The target was a DUF6894 family protein from an unclassified Sphingomonas.

Target sequence: MQRFFIHVWNGTGFVPDEEGQELPGPEAAVETAIDSVRSIVSEDARYGLIDLDGRVRVDDARGQTVAELAFRDAFTLRLEGDGS

Starting antibody Fv, numbered sequentially along each chain: VH: EVQLVESGGGLVQPGGSLRLSCAASGFSSSKYSAHWVRQAPGKGLEWVAEFSPKTDETYYADSVKGRFTISADTSKNTAYLQMNSLRAEDTAVYYCARGAYDEEFGTYLNLSAYWGQGTLVTVSS VL: DIQMTQSPSSLSASVGDRVTITCRASQSVYWSLAWYQQKPGKAPKLLIYSASRLQSGVPSRFSGSRSGTDFTLTISSLQPEDFATYYCQQSSSDPHTFGQGTKVEIK

Computed backbone of the complex, before any changes:
Amino acid sequence: MQRFFIHVWNGTGFVPDEEGQELPGPEAAVETAIDSVRSIVSEDARYGLIDLDGRVRVDDARGQTVAELAFRDAFTLRLEGDGS
Amino acid sequence: EVQLVESGGGLVQPGGSLRLSCAASGFSSSKYSAHWVRQAPGKGLEWVAEFSPKTDETYYADSVKGRFTISADTSKNTAYLQMNSLRAEDTAVYYCARGAYDEEFGTYLNLSAYWGQGTLVTVSS
Amino acid sequence: DIQMTQSPSSLSASVGDRVTITCRASQSVYWSLAWYQQKPGKAPKLLIYSASRLQSGVPSRFSGSRSGTDFTLTISSLQPEDFATYYCQQSSSDPHTFGQGTKVEIK
């Protein structure tokens, strides 16, 4: 178990993760960050807004950046007219 | 302007000791990580040691463990590298580096963002 | 230790060229990768951190990318001041190993 910090910037504001959380490793921390982004975007979608203008950054307890992802990286988008 | 100035390098015999200093100016360095990186003549860069203020812990390359000690004095805005039991292969320019503040996320990053000019350590009989 | 293999070891290019330097890690380093520029007799200068983040004050012609364990530094239009040696460094695991360097020279 290691402590990771998942910081969010959503285009209008910055939400630092000051407490962090204990996770098994970097892969789990990245998955947790993706789940957090999906939760944020899904809540906005309930009110008619799909807002992908944001990023998430995962840091370890030592201050090393494990991952940095755009909100759009948490999704696969299909739009009308997009062939399959 | 952020400036880092190393000092304390010089010529020393094998088995000897030196203490390197890295004085910072232009910012208060108490929340910034400190790093030592060396470069042997004509060679690439080699990470040596790190101090992390977030964990209050020190980290070392295997080649220097037990011989080198990194420390910091926040009241003097200075980081140190105590080098004991020096060997010929420790001959290098020693660079001090400090971490950065990421204004976008409001956090301190543990990386080598600002560098000093380097100080030469020569270990020779 | 994680080995960082840079490619090429040296290259010759003209002002205005697009230059690409790669760095391959021997195992996953996630996004914990930085790029540095070093000119003769000078200290290294941080260009890119977290694989793709541009350090403050670095020109936007520099960019970084990640694909698995392969990392790329790109200079979109080489300038006279860009002739230097470039190093990658991983910080995922101790020791924080550097690549061997890539020297960019005037053609």

Nothing here was measured: every structure and outcome is a computed prediction.

## Round 1: H:S52→N

In CDR-H2, H:S52 hydrogen-bonded to the backbone of target R62 (H: and L: mark the antibody's heavy and light chains, and unprefixed residues are the target's). The binder with H:S52→N was a stronger predicted hit than the starting design and became the current lead. Asparagine bonded to the backbone of A61 instead, its longer side chain perhaps reaching this target loop more comfortably.

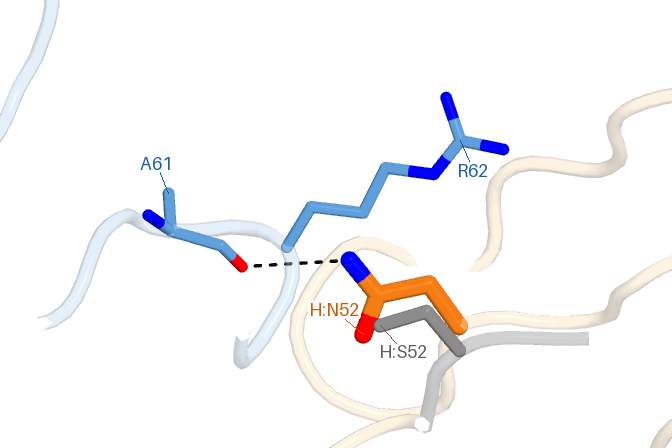
H:S52→N beside A61 and R62, with the old side chain gray, the new one orange and target residues blue. Dashes in these pictures mark polar contacts in a single prediction; the text counts only contacts that most of the models share.

## Round 2: H:K54→R/L:Y30→K

H:K54 in CDR-H2 grazed A61, while L:Y30 in CDR-L1 packed against P26 and V66 and hydrogen-bonded to E27. This form was predicted to grip the target less tightly than the current lead. Arginine packed against F5 and A61, and lysine kept the P26 and V66 contacts but not the E27 bond. Charge may suit that nonpolar patch poorly, though neither mutation was tested alone.

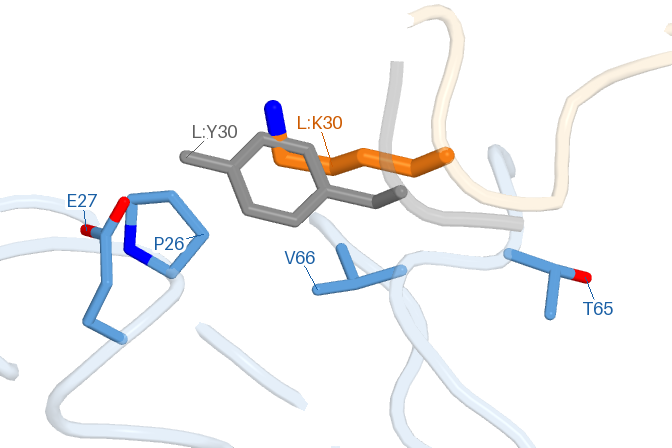
L:Y30→K with P26, E27, T65 and V66.

## Round 3: H:T55→V/L:S93→G

Neither H:T55 in CDR-H2 nor L:S93 in CDR-L3 touched the target consistently. As a result of the pair, predicted affinity increased, and both were carried forward. Valine, with a methyl in place of threonine's hydroxyl, packed against A61, and the H:N52 backbone bond shifted to R62. The nonpolar contact plausibly helped, but glycine, despite making no steady contact, may have contributed.

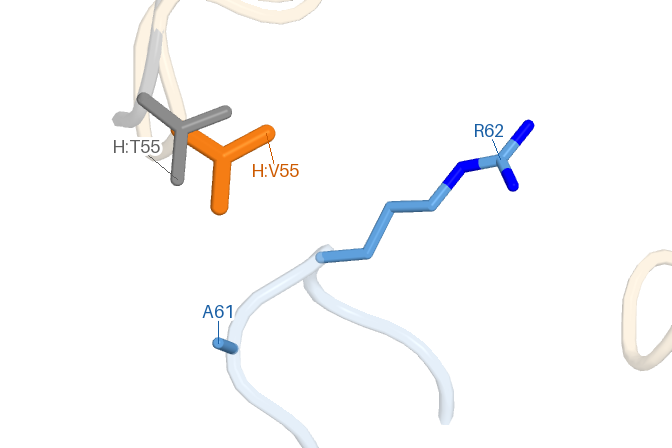
H:T55→V with A61 and R62.

## Round 4: H:L109→Y

H:L109 in CDR-H3 rested against R57. Engineered into the current lead, H:L109→Y greatly loosened predicted binding. Tyrosine still packed there, but H:V55 lost A61, H:T107 lost H7, and L:W31 lost its backbone bond to T65. The larger ring probably nudged the surrounding interface out of place.

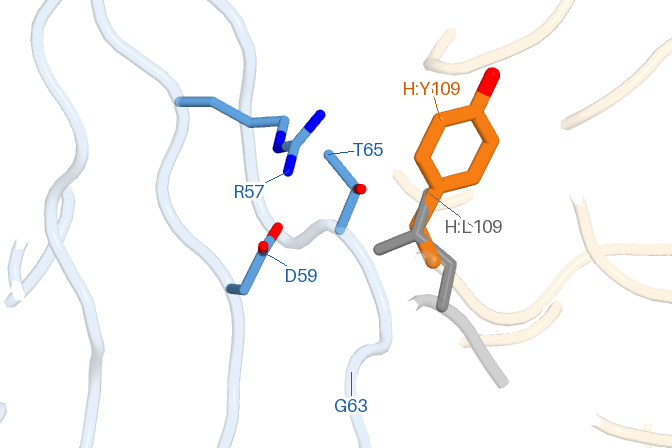
H:L109→Y with R57, D59, G63 and T65.

## Round 5: H:F105→Y/H:N110→E

In CDR-H3, H:F105 packed against H7, W9, F14 and R57, while H:N110 lay along R62, G63 and Q64, hydrogen-bonding to the latter two. The double mutant was a far weaker predicted hit than the current lead. Tyrosine lost W9 but bonded to R55 and E68, and glutamate formed a salt bridge with R62. These polar gains may not have repaid the cost of stripping water from the new groups.

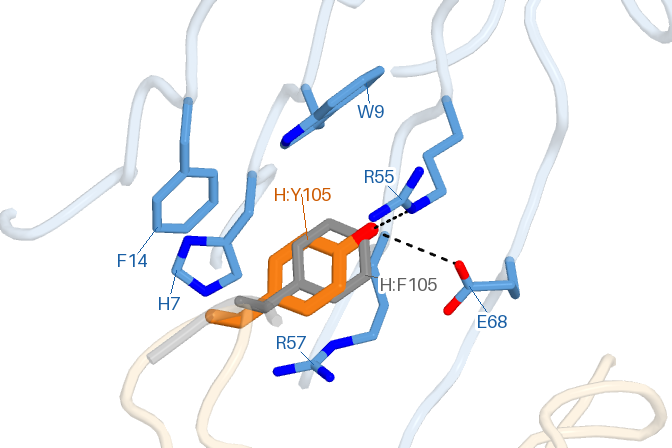
H:F105→Y with H7, W9, F14, R55, R57 and E68.

## Round 6: H:Y59→L/L:R53→L

H:Y59 in CDR-H2 packed against R62, and L:R53 in CDR-L2 formed a salt bridge with E68 while lying near the like-charged R55. This variant was expected to grip much less tightly. H:L59 made no steady contact, and L:L53 kept only packing against E68. L:D94 also lost its salt bridge to R62, although H:E57 gained one. Relieving the repulsion apparently did not offset the losses.

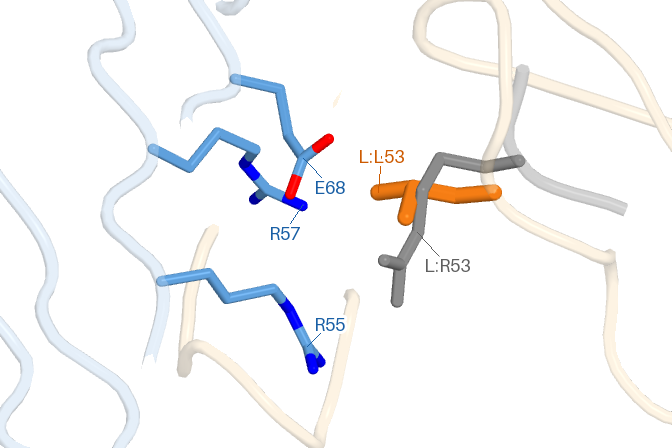
L:R53→L with R55, R57 and E68.

## Round 7: H:K54→V/H:L109→T

H:K54 brushed A61 and G63, and H:L109 packed against R57. With both mutated, predicted affinity fell sharply. Valine only grazed A61, and threonine scarcely reached R57. Together with round 4, this suggested that leucine's intermediate size suited H:109, although H:K54→V could have shared the blame.

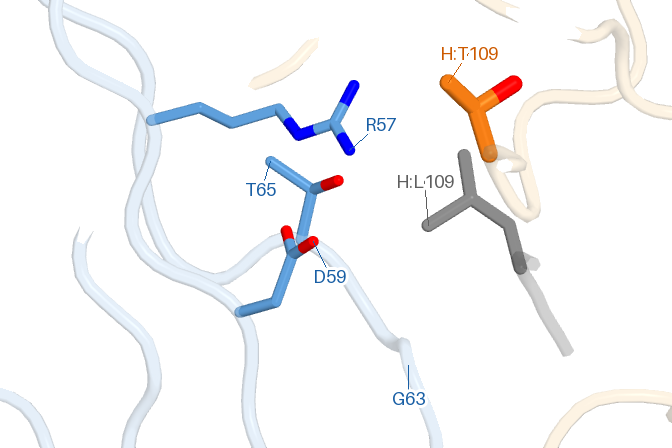
H:L109→T with R57, D59, G63 and T65.

## Round 8: H:E50→Q/H:T107→L

H:E50 in CDR-H2 formed a salt bridge with R62, and H:T107 in CDR-H3 packed against H7 and hydrogen-bonded to R57. Introduced into the current lead, the mutations severely loosened predicted binding. The complex could not be modelled reliably, so the new contacts were unknown. Losing either the charge facing R62 or the hydroxyl facing R57 could have been responsible.

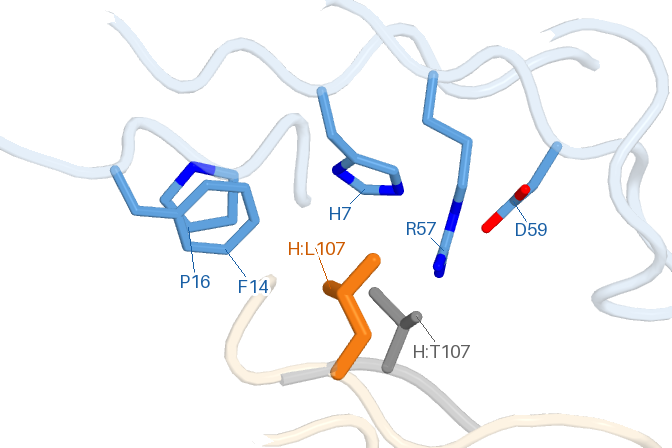
H:T107→L with H7, F14, P16, R57 and D59.

## Round 9: H:S33→N/H:A113→G

H:S33 in CDR-H1 and H:A113 in CDR-H3 had no stable target contacts. The resulting binder was a much weaker predicted hit than the current lead. Asparagine just reached R62 and glycine stayed out of contact, while H:N52, H:V55 and H:L109 lost interactions. The effect may have been indirect, through crowding near R62 or a more flexible CDR-H3.

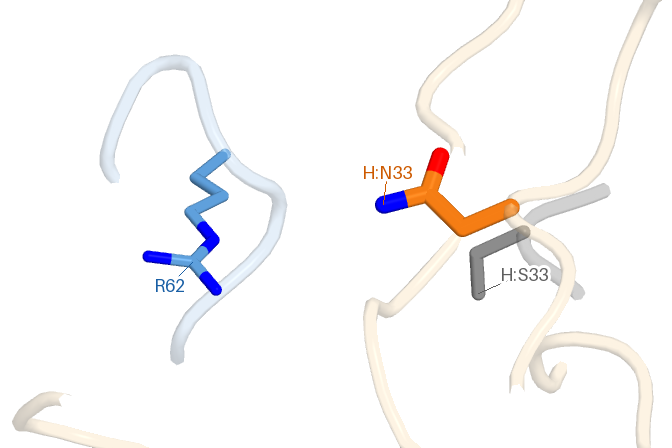
H:S33→N with R62.

## Round 10: L:S50→K/L:D94→E

L:S50 in CDR-L2 packed against and hydrogen-bonded to T65, and L:D94 in CDR-L3 formed a salt bridge with R62. This form was predicted to hold the target far less tightly, and no dependable binding arrangement emerged. Lysine may have been too long and too positive near R57, or glutamate's extra carbon may have misplaced the charge facing R62.

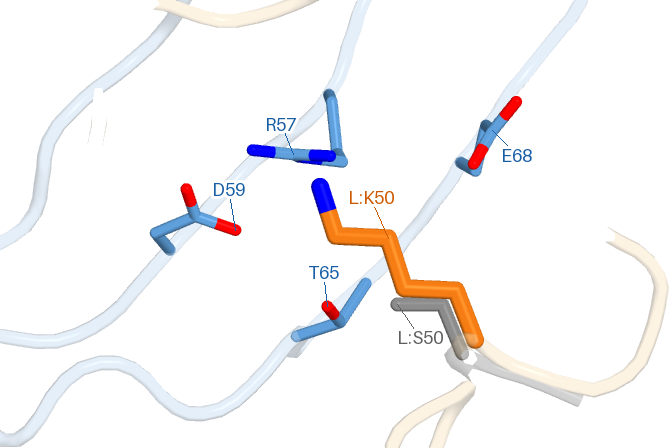
L:S50→K, laid onto the earlier design's pose, with R57, D59, T65 and E68.

## Round 11: L:S32→N/L:S91→G

L:S32 in CDR-L1 bonded to the T65 backbone through both its side chain and its main chain, and L:S91 in CDR-L3 hydrogen-bonded to Q64. Predicted affinity dropped steeply with these mutations. Glycine still bonded to Q64 through its backbone, but asparagine only skimmed Q64 and T65, and neighboring L:W31 lost its hold on T65. A small side chain at L:32 probably allowed the backbones to meet, although its role was not isolated.

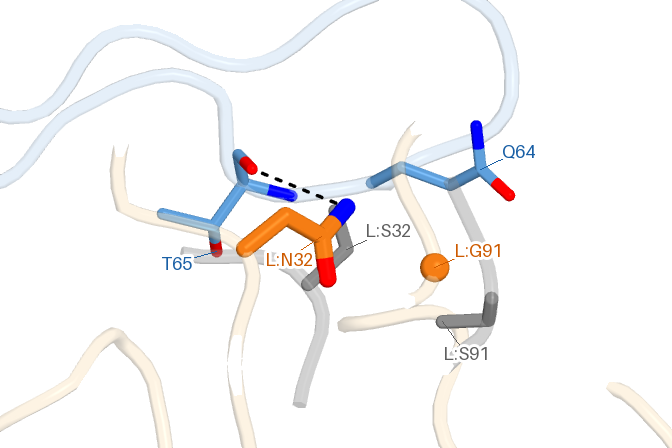
L:S32→N/L:S91→G with Q64 and T65.

## Round 12: H:L111→Y/L:Y30→L

H:L111 in CDR-H3 made no steady contact, while L:Y30 packed against P26 and V66 and bonded to E27. Built into the current lead, the pair tightened predicted binding, and both were kept. H:Y111 hydrogen-bonded to T65, and L:L30 retained only the packing against V66. The new bond may have driven the gain, but the mutations were not separated. The E27 bond, also lost in round 2, appeared dispensable here.

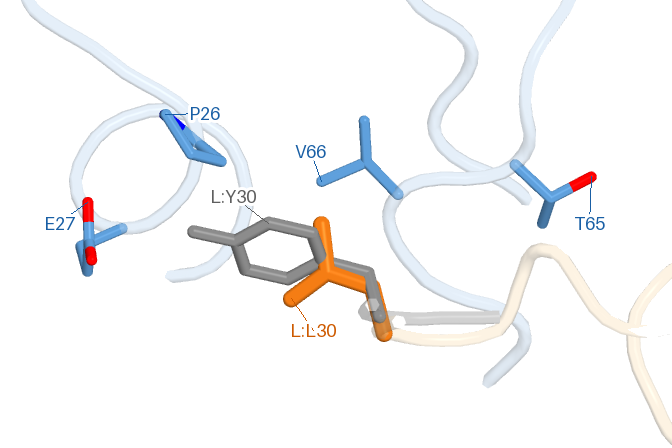
L:Y30→L with P26, E27, T65 and V66.

## Round 13: L:S91→R

L:S91 now bonded to Q64 through its backbone. The binder with L:S91→R was a far weaker predicted hit than the current lead. Arginine hardly touched Q64, and the CDR-H3 contacts rearranged, with H:F105 exchanging V8 and P16 for W9 and R55. The long, charged side chain probably could not fit without disturbing the interface.

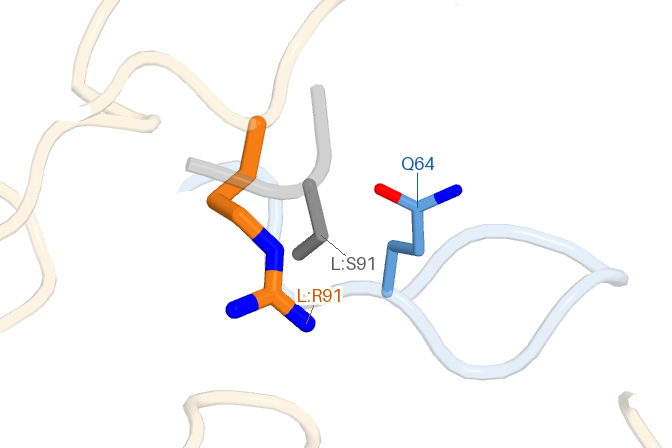
L:S91→R with Q64.

## Round 14: H:Y108→Q/L:S91→R

H:Y108 in CDR-H3 lightly touched G63, and L:S91 had its backbone bond to Q64. This form was modelled to grip less tightly than the current lead. Glutamine grazed R57, arginine again lost the Q64 bond, and H:F105 lost H7 and V8. The decline was milder than with L:S91→R alone, for reasons the contacts left unclear.

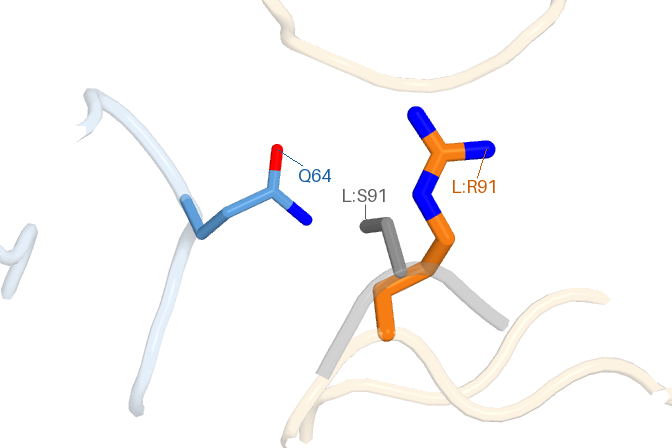
L:S91→R with Q64, in the double mutant.

## Round 15: H:S28→T/H:Y108→Q

H:S28 in CDR-H1 had no lasting contact, and H:Y108 grazed G63. As a result of these mutations, predicted affinity decreased greatly. Neither position's own contacts changed, but H:E104 lost F14, and H:F105 lost V8 and P16. The tyrosine may have supported the shape of CDR-H3, though the milder outcome of round 14 left that uncertain.

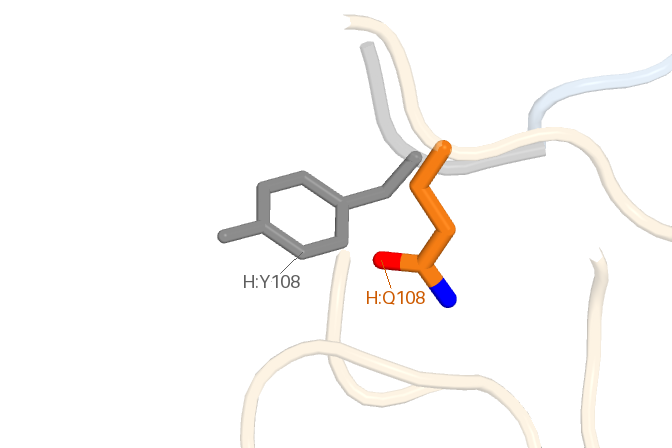
H:Y108→Q, with no target residue close enough to be drawn.

## What the predictions favor

The best design came from round 12 and carried H:S52→N/H:T55→V/H:L111→Y/L:Y30→L/L:S93→G. It had a confidently modelled interface and was predicted to bind far better than the starting design.

Its sequence: VH: EVQLVESGGGLVQPGGSLRLSCAASGFSSSKYSAHWVRQAPGKGLEWVAEFNPKVDETYYADSVKGRFTISADTSKNTAYLQMNSLRAEDTAVYYCARGAYDEEFGTYLNYSAYWGQGTLVTVSS VL: DIQMTQSPSSLSASVGDRVTITCRASQSVLWSLAWYQQKPGKAPKLLIYSASRLQSGVPSRFSGSRSGTDFTLTISSLQPEDFATYYCQQSSGDPHTFGQGTKVEIK

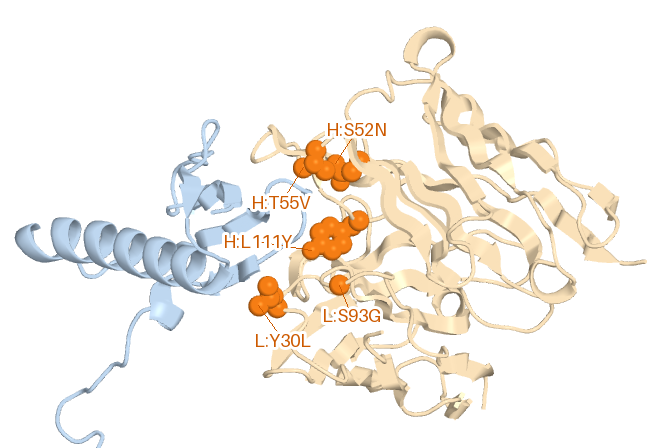
The whole final complex, with the target pale blue, the binder pale orange and side chains that differ from the start as orange spheres.

The predictions favored surrounding target R62 with acids at H:50 and L:94, tyrosine at H:59, histidine at L:96 and a backbone-binding asparagine at H:52, with valine at H:55 against A61. Along G63 to T65, they favored asparagine at H:110, tyrosine at H:111 and small serines at L:32, L:50 and L:91. Tryptophan at L:31 covered T65 through L69, beside leucine at L:30 on V66 and arginine at L:53 on E68.

On the target's strands, the preferred CDR-H3 offered acids at H:102 and H:104 to R57 and R55, threonine at H:107 and leucine at H:109 to R57, and phenylalanine at H:105 to the patch around H7 and F14.

The clearest changes to avoid, each tested alone, were tyrosine at H:109 and arginine at L:91. Paired mutations also argued, less directly, against removing salt bridges or enlarging the serines beside T65. The predicted gains came with modest, uncharged substitutions that left the acidic anchors in place.